# Shaping a minibinder for the UPF0301 protein KPN78578_33170

A tyrosine, part aromatic surface and part hydrogen-bonding partner, sits on a strand of the bacterial UPF0301 protein KPN78578_33170. It belongs to the site addressed here by variants of an 88-residue helical minibinder. All structures and binding effects below are computed predictions, with nothing measured in the lab.

Target sequence: MNLQHHFLIAMPALQDPIFRRSVVYICEYNDEGAMGIIINKPLENLQVEGILEKLKIVPEPRNPEIRLDKPVMLGGPLAEDRGFILHTPPSDFSSSIRISDNTVITTSRDVLETLGTDRQPGNVLVALGYSSWEKGQLEQEILDNAWLTAPADQNILFRTPIADRWREAAKLIGIDIVTMPGVAGHA

Starting binder: DAISAFALIMAKKAVRQAIGLVPEGEKPFLEEILRILQNKKLTAEEALKIAHDLLLPYRDNPGYRNAYRVVRREYERLRELREARERQ

Each mutant is compared with the working design, the best variant so far.

## 1. Arg73Tyr

Problem: What does Arg73Tyr do on the binder's fourth helix?

Solution: It far outperforms the start in silico and becomes the working design. Arginine rests against the target's Ser95, while tyrosine also reaches Ser108, and binder Glu74 gains a hydrogen bond to Ser95. The rigid ring probably covers this surface better than a flexible, charged chain.

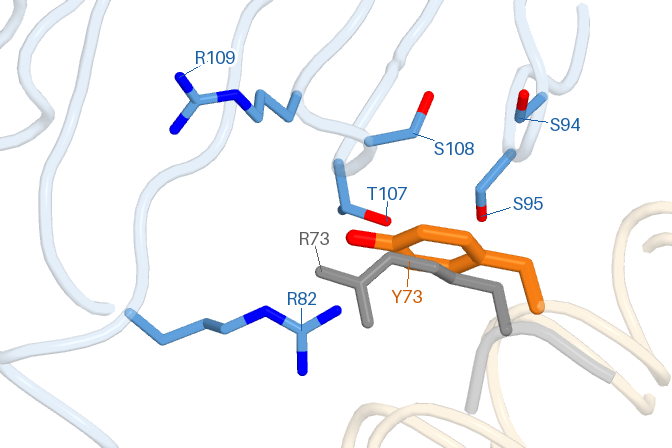
Arg73Tyr, with the old side chain gray, the new one orange, and target residues including Ser95 and Ser108 blue. Here and below, any dashes link polar atoms that lie close in one sampled model; the text goes by what most predictions agree on, which may be fewer bonds.

## 2. Ala2Leu

Problem: How does Ala2Leu fare at the start of the first helix?

Solution: It is predicted to impair binding severely. Alanine touches the target's Leu78 and Ala79 and makes a backbone hydrogen bond to Tyr130. Leucine keeps only Leu78, suggesting that its bulk displaces the helix tip.

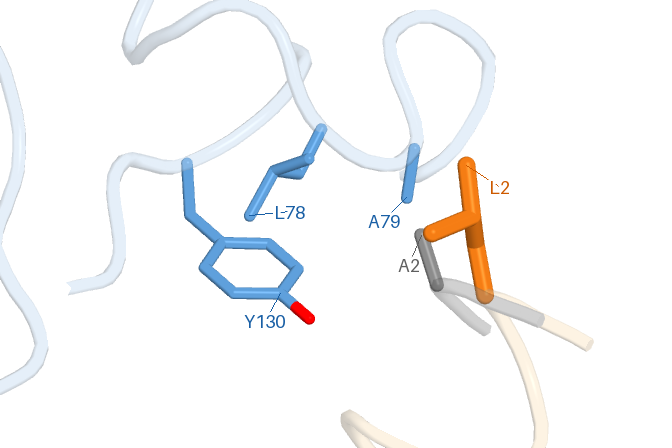
Ala2Leu beside target Leu78, Ala79 and Tyr130.

## 3. Val70Trp

Problem: What follows from Val70Trp on the fourth helix?

Solution: The mutant badly underperforms in silico. Valine nestles against the target's Ser95 and Ile97, but the tryptophan variant cannot be placed reliably. Crowding is a plausible cause.

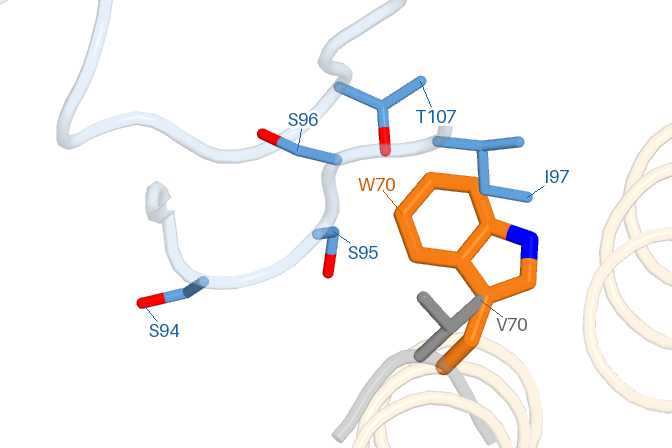
Val70Trp with target Ser95, Ser96 and Ile97.

## 4. Lys12Arg

Problem: Does Lys12Arg, which preserves a positive charge on the first helix, matter?

Solution: Yes, it is predicted to impair binding. Both side chains form a salt bridge with the target's Glu32, so the contacts leave the difference unexplained.

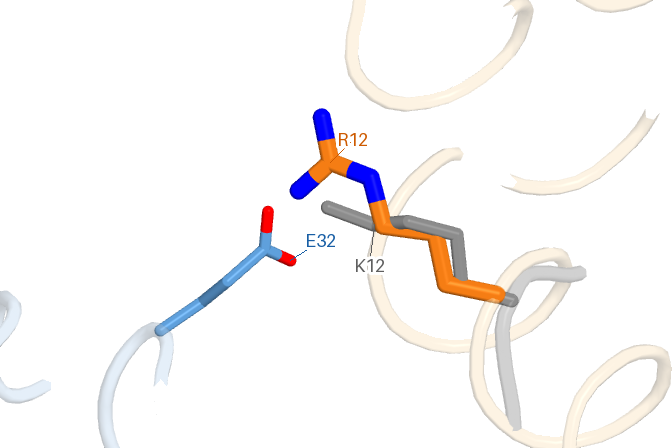
Lys12Arg opposite target Glu32.

## 5. Met10Arg

Problem: What is the effect of Met10Arg on the first helix?

Solution: Predicted binding is heavily impaired. Methionine lies against the target's Ile97 and Ile105, whereas arginine yields no dependable model of the complex. Burying a charge among these hydrophobic side chains is probably costly.

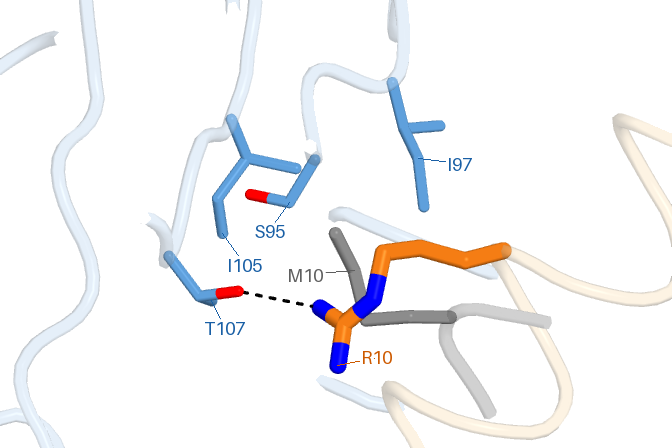
Met10Arg near target Ile97 and Ile105.

## 6. Gln38Phe

Problem: How does Gln38Phe play out on the second helix?

Solution: It underperforms in silico. Phenylalanine still touches the target's Glu32 but cannot supply glutamine's hydrogen bond, and binder Lys12 and Arg16 lose their salt bridges to the same residue. The ring appears to disrupt a polar network.

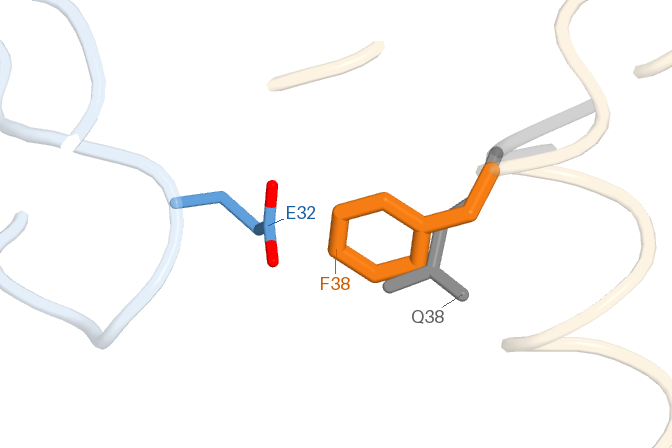
Gln38Phe next to target Glu32.

## 7. Phe6Gln

Problem: What happens with Phe6Gln on the first helix?

Solution: The substitution is predicted to impair binding. Phenylalanine contacts the target's Met35, Arg82, Phe84, Thr107 and Tyr130. Glutamine retains Phe84 and Tyr130 and hydrogen-bonds to Arg82, a trade that apparently does not pay for this long, flexible side chain.

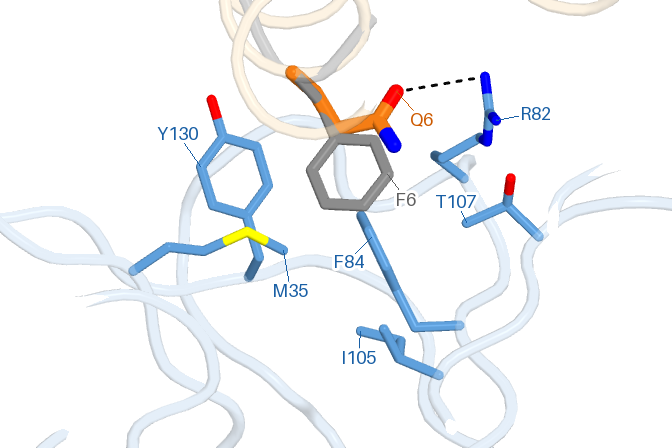
Phe6Gln among target Met35, Arg82, Phe84 and Tyr130.

## 8. Met10Gln

Problem: How does the uncharged substitution Met10Gln compare?

Solution: It underperforms the working design by a wide margin in silico, and its bound position is uncertain. Glutamine is close to methionine in size, so its polarity is the likely mismatch with the target's Ile97 and Ile105.

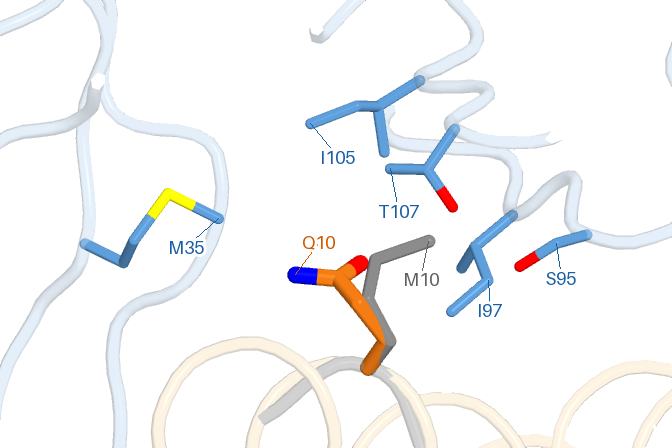
Met10Gln laid onto the earlier design's pose, with target Ile97 and Ile105.

## 9. Lys12Glu

Problem: What does reversing a charge with Lys12Glu do?

Solution: It sharply impairs predicted binding. The salt bridge to the target's Glu32 disappears with no stable replacement, and binder Arg16 and Gln38 also let go of Glu32. Repulsion between the two carboxylates is the likely reason.

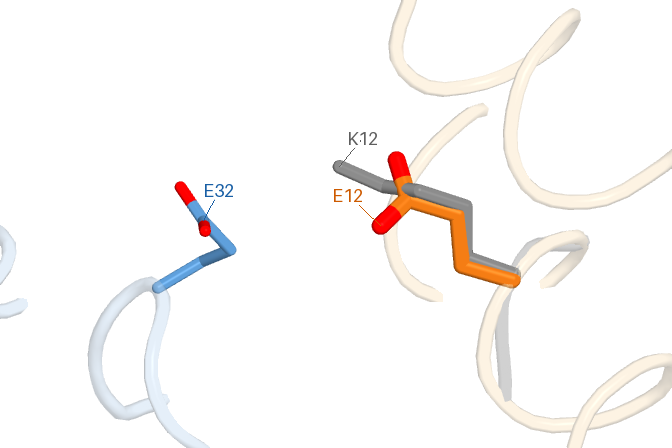
Lys12Glu with target Glu32.

## 10. Ile9Asp

Problem: Where does Ile9Asp, on the first helix, rank?

Solution: It greatly underperforms in silico. Isoleucine leans on the target's Glu28 and Met35, while the aspartate variant has no trustworthy placement. It probably suffers from both losing hydrophobic surface and bringing a negative charge toward Glu28.

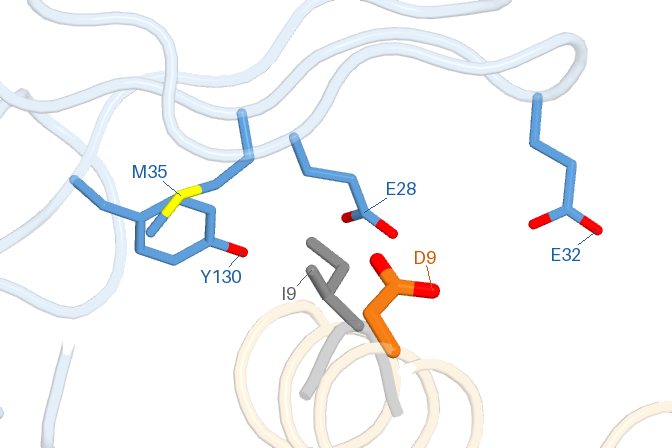
Ile9Asp amid target Glu28, Glu32, Met35 and Tyr130.

## 11. Phe6Ser

Problem: What comes of shrinking a side chain with Phe6Ser?

Solution: It is predicted to improve binding greatly, and joins Tyr73 in the working design. Serine gives up the ring's contacts with the target's Met35, Phe84 and Thr107, but keeps Tyr130 and hydrogen-bonds to Arg82. Binder Ile9 now reaches Tyr130 too. Since glutamine also bonds to Arg82 yet underperforms, serine's small size may be what lets the helix settle.

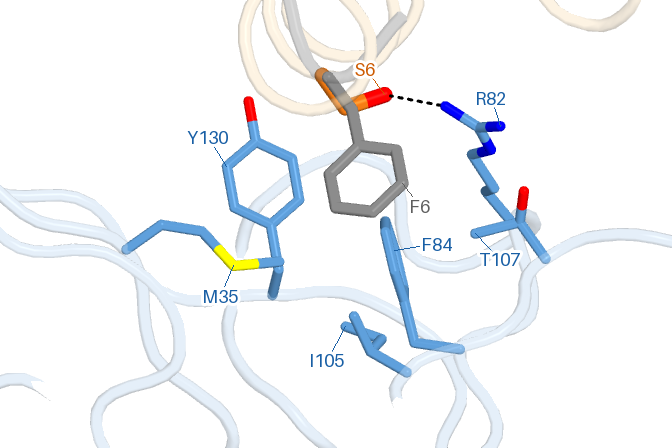
Phe6Ser among target Met35, Arg82, Phe84 and Tyr130.

## 12. Ser6Asp

Problem: What if Ser6Asp puts a negative charge at that position?

Solution: The mutant strongly underperforms in silico. A salt bridge replaces serine's hydrogen bond to the target's Arg82, but binder Ala2 loses target Leu78 and Tyr130, and binder Met10 loses target Ile105. Accommodating one charge pair seems to disturb the rest of the helix's fit.

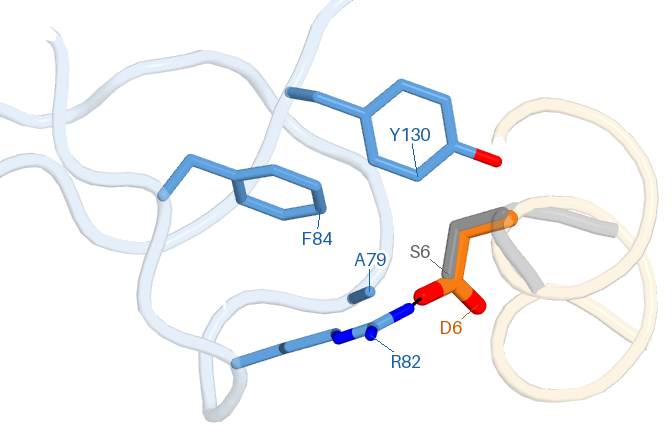
Ser6Asp with target Ala79, Arg82, Phe84 and Tyr130.

## 13. Arg16Pro

Problem: How does the design respond to Arg16Pro in the first helix?

Solution: Predicted binding is impaired. Arginine forms salt bridges with the target's Glu28, Asp31 and Glu32 and touches Asn30, while proline makes no lasting contact. Lacking a backbone NH, proline may also strain the helix.

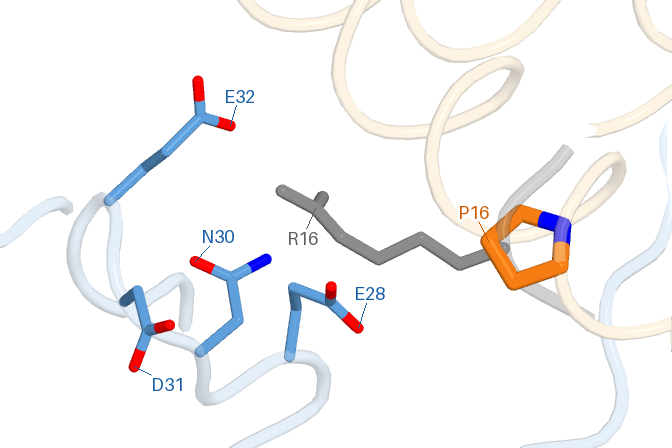
Arg16Pro facing target Glu28, Asn30, Asp31 and Glu32.

## 14. Lys13Ala

Problem: What does Lys13Ala change, one helical turn earlier?

Solution: It outperforms the working design in silico and is carried forward. Lysine hydrogen-bonds to the target's Gln4 and the Cys27 backbone, pairs with Glu28 and touches Ile97. Alanine keeps only Ile97, so these contacts do not explain the gain. Its preference for helices, or the cost of confining lysine, may contribute.

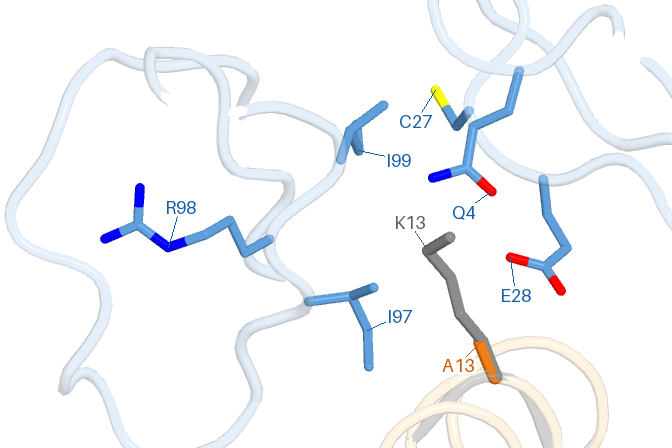
Lys13Ala with target Gln4, Cys27, Glu28 and Ile97.

## 15. Ala5Leu

Problem: What does Ala5Leu do early in the first helix?

Solution: Predicted binding is essentially unchanged, so alanine stays. Alanine only grazes the target's Tyr130, and leucine merely brushes Tyr130 and Ser132, while binder Ile9 loses its Tyr130 contact. The position appears peripheral.

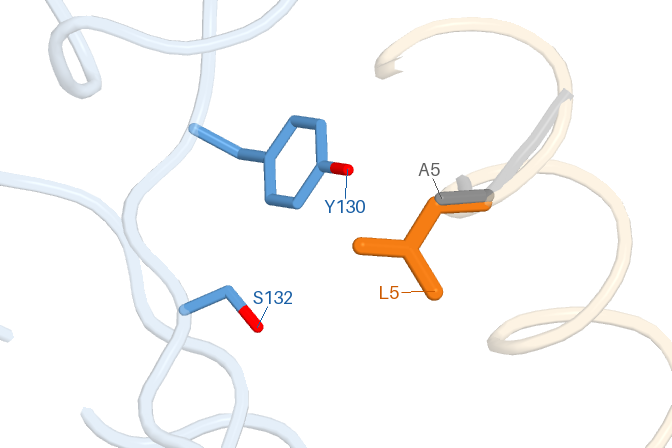
Ala5Leu near target Tyr130 and Ser132.

## What this target wants

The best design combines Arg73Tyr, Phe6Ser and Lys13Ala. It far outperforms the start in silico, and its interface is modelled with confidence.

Final binder: DAISASALIMAKAAVRQAIGLVPEGEKPFLEEILRILQNKKLTAEEALKIAHDLLLPYRDNPGYRNAYRVVRYEYERLRELREARERQ

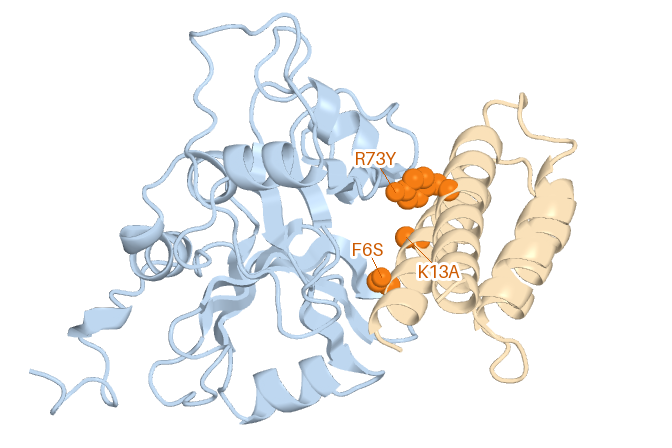
The final complex, with the target pale blue, the binder pale orange, and binder Ser6, Ala13 and Tyr73 as orange spheres.

The predictions favor an interface carried mainly by the binder's first and fourth helices. On the first, they favor hydrophobic Ile9 against the target's Met35 and Tyr130, and Met10 against its Ile97 and Ile105. Small residues do best around that pair: alanine at binder positions 2 and 13, and a neutral serine at 6 that hydrogen-bonds to target Arg82.

The target's acidic loop around Glu32 is best met by binder Lys12, Arg16 and Gln38, which supply positive charge and hydrogen bonding. On the fourth helix, compact Val70 and aromatic Tyr73 suit the surface around target Ser95.

The predictions argue against bulk at binder positions 2 and 70, charge at 9, polar side chains at 10, acids at 6 and 12, proline at 16 and a nonpolar ring at 38. They also favor judging a salt bridge by the whole fit, since Ser6Asp gains one and underperforms, while Lys13Ala gives one up and comes out ahead.